Designing a minibinder against maltose O-acetyltransferase

The binder covers a face of maltose O-acetyltransferase built from short strands and their connecting loops, where aromatic and aliphatic side chains lie beside glycines and polar groups. The binder has 72 residues and meets this face mainly with its first and third helices. All structures and binding outcomes here are computed, not measured.

Target sequence: MSENRNEKNLLPETEYRAWDKKLVALRDETHKAMLRFNTTGDKQVLKELFRQPLEDVSIAPPMHCNYGGNHIRFGNRVFINANCTFQPAGGVEIGDDVYIGSDVKFYTTIHPTNPEERTTGKASVRPIKIGAKVWIGGGVVILPGVEIGEGTTIGAGSVVTRSIPARCVAVGNPCRVIREL

Starting binder sequence: GEEEEMEALHAMMLDMVEDFLGFFEYAGNLSKRQRKLYDKAKEMRKELEEARKNGEDPFDIFFDFPEFMLNN

Here is the predicted structure of the unmutated complex.
Amino acid sequence: MSENRNEKNLLPETEYRAWDKKLVALRDETHKAMLRFNTTGDKQVLKELFRQPLEDVSIAPPMHCNYGGNHIRFGNRVFINANCTFQPAGGVEIGDDVYIGSDVKFYTTIHPTNPEERTTGKASVRPIKIGAKVWIGGGVVILPGVEIGEGTTIGAGSVVTRSIPARCVAVGNPCRVIREL
Amino acid sequence: GEEEEMEALHAMMLDMVEDFLGFFEYAGNLSKRQRKLYDKAKEMRKELEEARKNGEDPFDIFFDFPEFMLNN
Repeated sequence: MSENRNEKNLLPETEYRAWDKKLVALRDETHKAMLRFNTTGDKQVLKELFRQPLEDVSIAPPMHCNYGGNHIRFGNRVFINANCTFQPAGGVEIGDDVYIGSDVKFYTTIHPTNPEERTTGKASVRPIKIGAKVWIGGGVVILPGVEIGEGTTIGAGSVVTRSIPARCVAVGNPCRVIREL
Repeated sequence: GEEEEMEALHAMMLDMVEDFLGFFEYAGNLSKRQRKLYDKAKEMRKELEEARKNGEDPFDIFFDFPEFMLNN
């Protein structure tokens, strides 16, 4: 079995502890920045939080994000509509010319399903990667480790549980390809 | 039934189109490519609304736009 195939769809888990002081501090910083951005619309807040110029990135407030810094990398000419949620502990990479509809959720953290394990604060992370020219409809949920290939459109309300190939249209819960472009 | 599923599909597609058009209202200045996408999306909205009124299948109308985005 090739580890490279596993890296695309079954990426090795990276464990982390939600109580780590650096992670707590970053979450606190990010929360304050989100409150400021969501009340003022001031893009300078986001530029400082993500340490990126964001000159051709448009994000409509409100934005919900629990980790700033390099946890989201933005391409050029990216549009993100209102009320999107990012839990990007595992990393979210967004390509050029991407359009993200309202109320879209990006989850990169996997918590144990066992209730007793959940009390330990132990979790794992897997990154999300969005290819260039992707269009994501409103209300879409994207699960940890998903890659969406270049030029793909995801229909509104979809739950993307696995990576989606490039140059197609996919819809549903679970999200499935319905048309190749 | 099938009629209810078709109506839900039209609503989903129109919501996506309205969301997409909203990007350009919020973003301000548009590049030539963005202007082309905006104009095409407005055309798609009209066609989807008419198909919805007539109970027509929206799939061909909707799929034209992702292809347009890829080629432009």

Each candidate applies its swaps to the running best, which at first is the starting binder. Swaps are always in the binder, and target residues are identified as such.

Predicted binding to the target under Y26→W + P66→V is greatly improved. In helix 1, Y26 touches only target A60, whereas the larger tryptophan also reaches target I59 and P61. In helix 3, valine keeps the proline's contact with target L181 and trades target T153 and V169 for W135. Better nonpolar packing is a plausible cause, though neither swap can be credited alone. Both are carried forward.

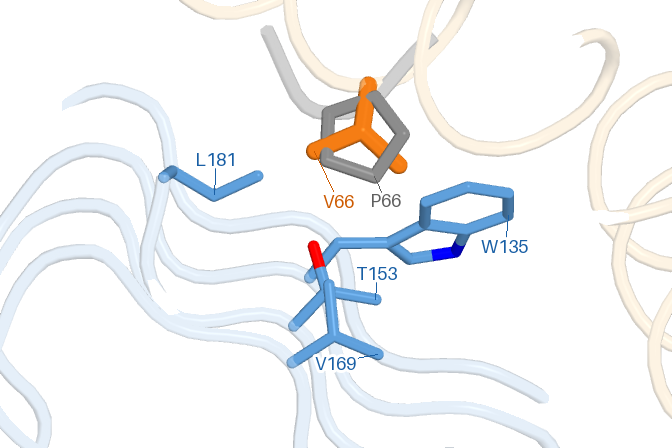
P66→V among target W135, T153, V169 and L181, with the old side chain gray, the new one orange and target residues blue. These views use one predicted model apiece and draw its polar contacts as dashes; only those that persist from model to model count as bonds in the text.

Next to the running best, the F24→L + F63→M + V66→P + M69→R candidate is predicted to bind far worse. L24 merely grazes target F79, and position 63 exchanges target V169 and R179 for L181. V66 and M69 both rest against target W135, but neither replacement holds a lasting contact. Helix 3 appears to lose much of its hydrophobic grip, and the swaps are dropped.

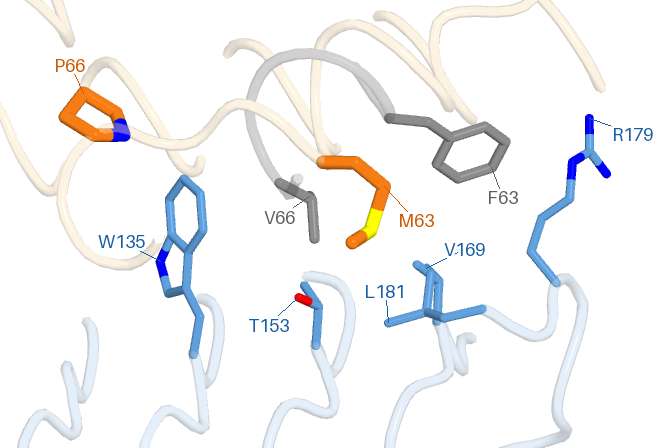
F63→M and V66→P with target W135, T153, V169, R179 and L181.

When F20→M + M69→F is introduced into the running best, modelled binding holds about steady. Methionine at 20 still lies against target Y99 and W135 and adds a backbone hydrogen bond to that tyrosine. F69 extends beyond target W135 to Y99, K133 and V134. The added contacts bring no clear benefit, so the running best is unchanged.

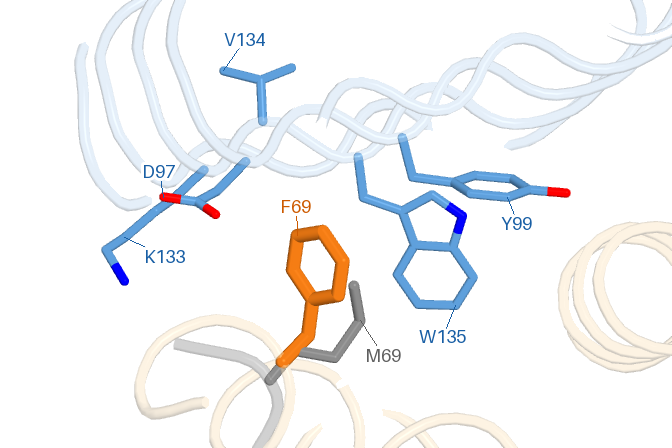
M69→F with target D97, Y99, K133, V134 and W135.

As a result of L9→Q + D19→A + F20→M + F62→Y, much predicted affinity is lost. D19, in helix 1, hydrogen-bonds to target N81 and S102, while alanine offers only a backbone bond to target Y99. Y62 stays on target W135 but leaves T153, M20 keeps the phenylalanine's partners, and position 9 remains marginal. The missing polar network is the likeliest cause, though it is not isolated. Nothing is kept.

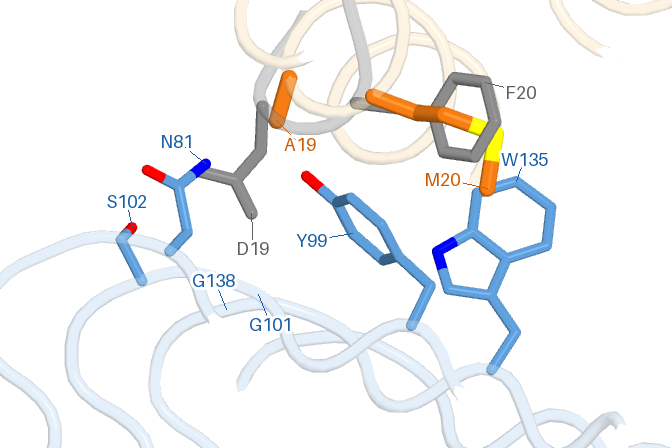
D19→A and F20→M with target N81, Y99, G101, S102 and W135.

M16→T + F23→L makes computed binding much weaker. M16 stretches from helix 1 across target W135, G137, G155 and A156. The shorter threonine hydrogen-bonds to the backbone of target A156 but misses the glycines. Leucine at 23 retains target F79 and N81 while losing S58, A60 and I80. Both replacements seem too small for their sites, and both are discarded.

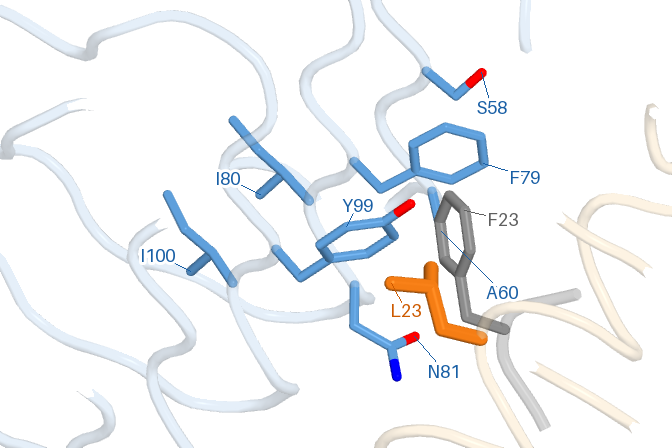
F23→L with target S58, A60, F79, I80 and N81.

Checked in silico, M16→V + F24→D + V66→L + L70→V looks like a large downgrade. Valine at 16 reaches only target W135, again leaving the glycines uncovered. Position 24 has no stable partner before or after, while L66 adds target T153 and V70 adds target R167. Shortening residue 16 is a reasonable suspect, although aspartate at 24 could also destabilize helix 1. The running best stands.

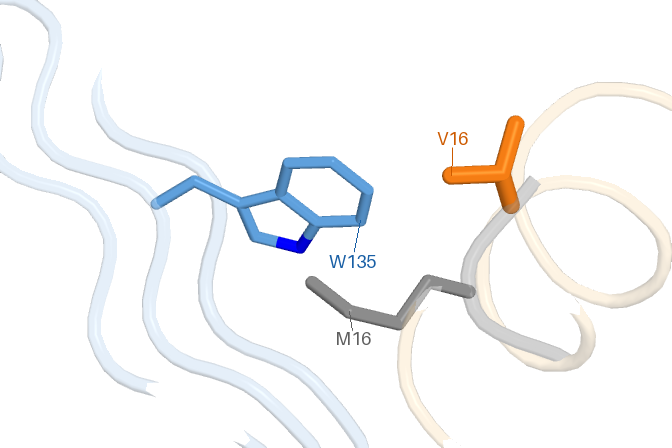
M16→V beside target W135, with the old binder laid onto the new pose.

Modelled binding under D19→L + E67→V is severely impaired. Position 67 only brushes target L181 with either side chain. Leucine at 19 resembles aspartate in shape, but its side chain cannot hydrogen-bond, and the links to target N81 and S102 vanish. As with alanine, this suggests that these loops need a polar partner. Neither swap is retained.

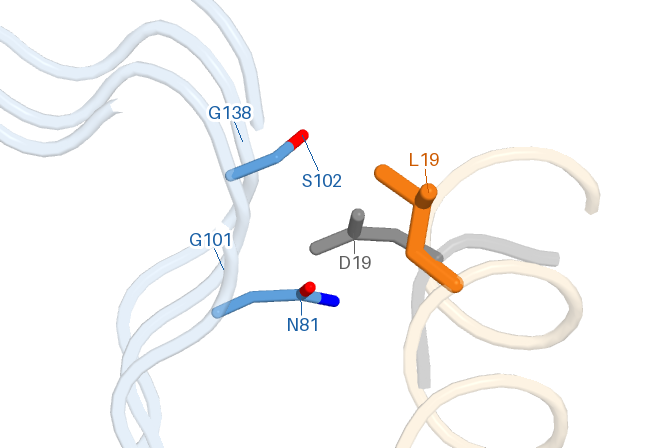
D19→L with target N81, G101, S102 and G138.

Compared with the running best, the M16→L + D19→N + F23→V + F62→M candidate is expected to bind much worse. Asparagine preserves most of the aspartate's hydrogen bonds, though not its charge. L16 loses target G137 and A156, V23 loses target S58, A60 and I80 while gaining Y99, and M62 loses target T153. Thinner packing may explain the drop, so this rejected candidate says little about asparagine itself.

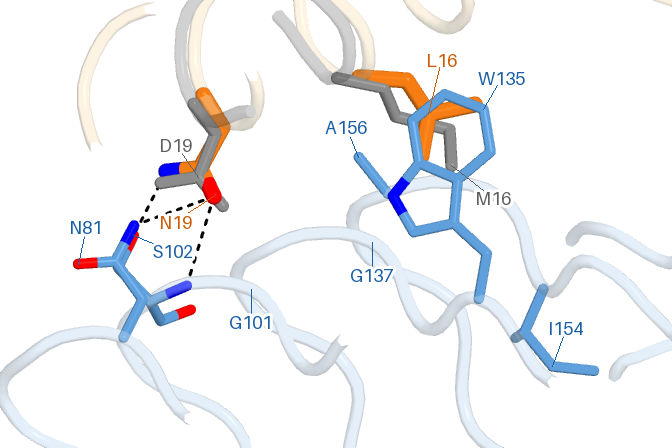
D19→N and M16→L with target N81, S102, W135, G137 and A156.

When M12→L + F20→M enters the running best, predicted binding declines. M12, in helix 1, covers target G155 and A156, but leucine reaches only the alanine. M20 again keeps its aromatic partners. Since F20→M was part of a neutral pair earlier, suspicion falls on M12→L, although M69→F could have masked a cost there. The pair is set aside.

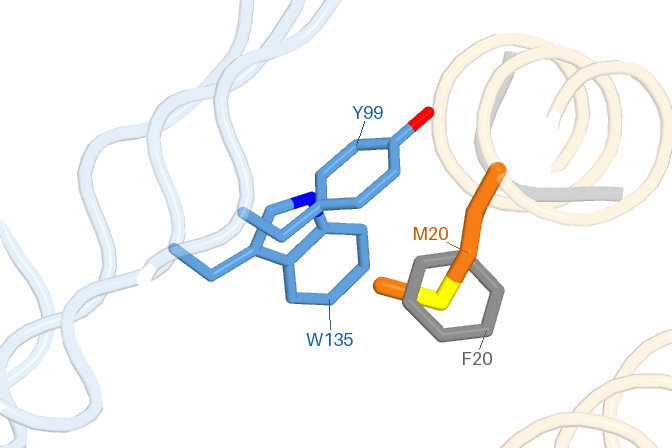
F20→M with target Y99 and W135.

As a result of H10→M + F63→M + M69→F + L70→V, predicted affinity is gained. Position 10 has no persistent target contact either way. M63 keeps target V169 and R179, V70 keeps target G151, and both add target L181. F69 again spreads from target W135 onto Y99, K133 and V134. Broader packing by helix 3 may be responsible, but no single swap is isolated. All four join the running best.

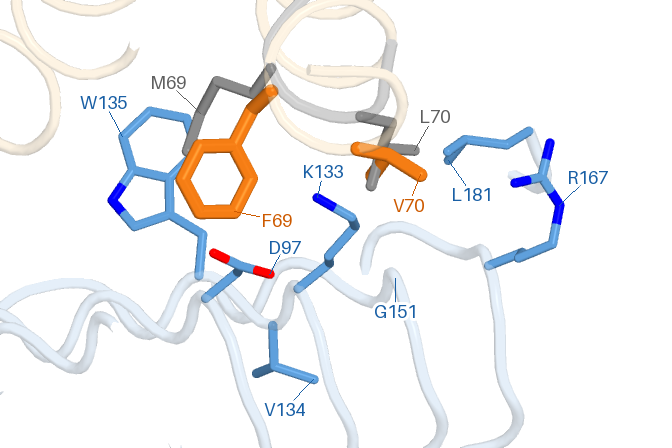
M69→F and L70→V with target K133, V134, W135, G151 and L181.

M16→Y + R33→L makes modelled binding far weaker. Tyrosine keeps the methionine's partners and adds hydrogen bonds to the backbone of target G137 and I154, yet binder M12 loses target G155 and A156. In helix 2, leucine removes the salt bridge from R33 to target D97. Crowding by the ring, the lost charge pair, or both could be at fault. The swaps are not kept.

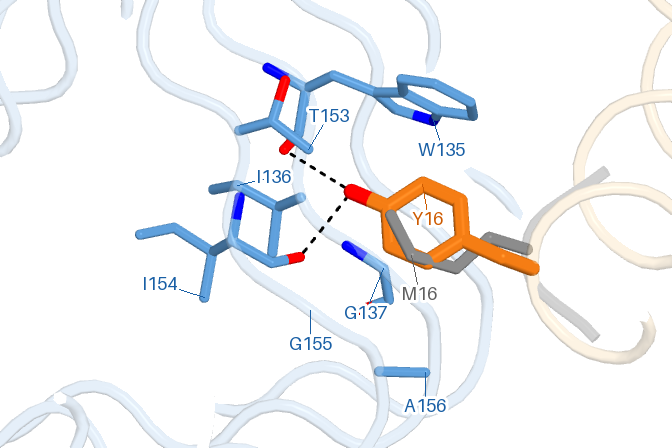
M16→Y with target W135, G137, T153, I154, G155 and A156.

Evaluated computationally, M16→W + F23→S looks like a major downgrade. Tryptophan gains target T153 and I154 but loses A156. Serine hydrogen-bonds to target Y99, yet of the phenylalanine's wide footprint it packs against only target F79. Binder D19, between the swaps, also loses its backbone bond to target N81, suggesting that helix 1 sits less well. The running best stays.

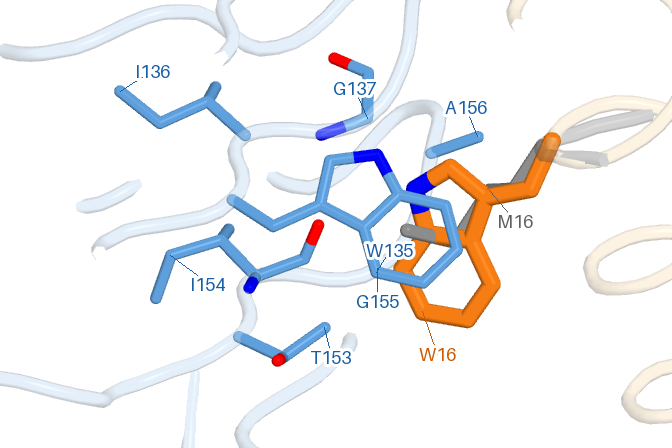
M16→W with target W135, G137, T153, I154, G155 and A156.

Computed binding under L9→Q + F23→R + F69→Y + V70→Y is heavily impaired. Q9 gains target I178, and Y70 leaves target G151 and L181 to hydrogen-bond with the backbone of target D97 and V134. Meanwhile, R23 retains only target F79, and Y69 loses target K133 and V134. The new polar contacts apparently cannot repay the lost packing, and the candidate is dropped.

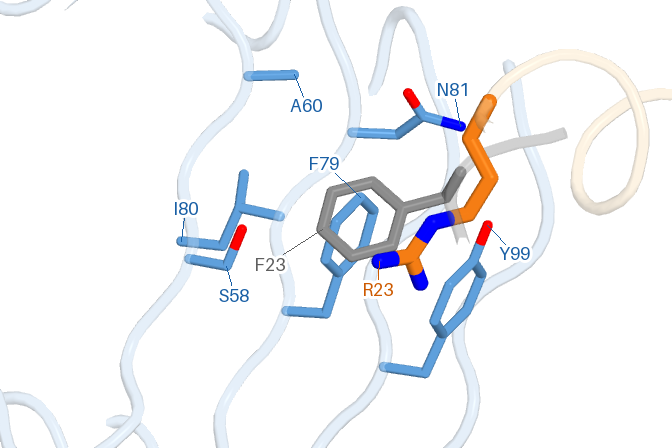
F23→R with target S58, A60, F79, I80, N81 and Y99.

Next to the running best, the W26→Y + V66→L candidate is predicted to bind worse. Tyrosine holds target A60 but gives up P61, and leucine keeps target W135, T153 and L181 but not V169. This fits the earlier gain at these positions, though again their effects cannot be separated. W26 and V66 remain.

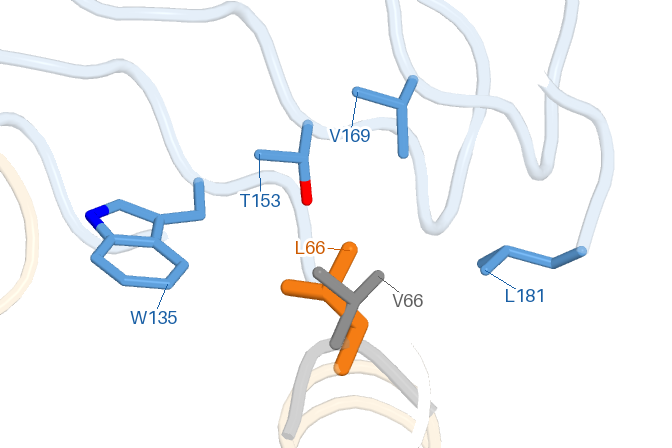
V66→L with target W135, T153, V169 and L181.

When M12→W + F59→I is introduced, expected binding holds roughly steady. Tryptophan keeps target G155 and V171 while losing A156. In helix 3, isoleucine only skims target I178 and R179, where F59 makes firmer contact. These positions seem to tolerate some change, but the swaps are not adopted.

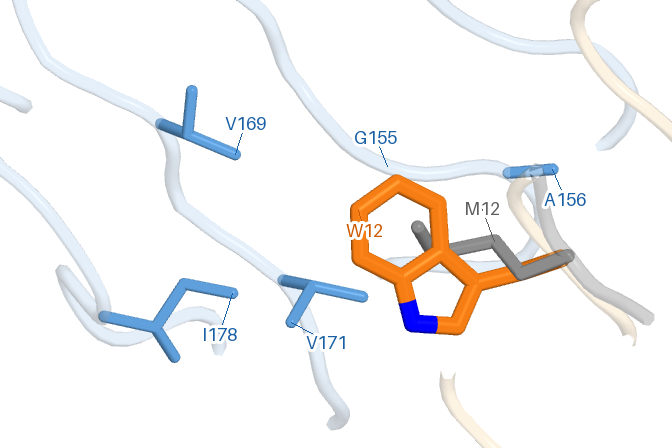
M12→W with target G155, A156, V169, V171 and I178.

The best design overall carries H10→M + Y26→W + F63→M + P66→V + M69→F + L70→V. It is predicted to bind far better than the starting binder, and its interface is modelled with confidence.

Final binder sequence: GEEEEMEALMAMMLDMVEDFLGFFEWAGNLSKRQRKLYDKAKEMRKELEEARKNGEDPFDIFMDFVEFFVNN

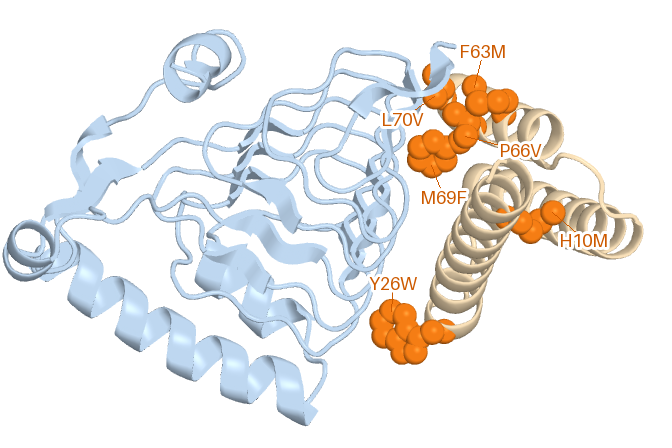
The final complex, with the target pale blue, the binder pale orange and side chains that differ from the start as orange spheres.

On binder helix 1, the predictions favor a flexible methionine at 16 over target W135 and the nearby glycines, an aspartate at 19 bonding to target N81 and S102, a phenylalanine at 23 around target F79, and a tryptophan at 26 on target A60 and P61. On helix 3, they favor a hydrophobic surface of F62, M63, V66, F69 and V70, spanning target W135, V169 and L181. The salt bridge from binder R33 to target D97 may also be worth preserving, while binder positions 12, 20 and 59 appear more permissive.

Because every candidate combines swaps, preferences at single positions remain inferences. With that caution, the predictions argue against shorter or aromatic residues at 16, nonpolar residues at 19, smaller or charged residues at 23, and proline at 66 together with arginine at 69. They favor keeping close nonpolar packing over trading it for extra hydrogen bonds.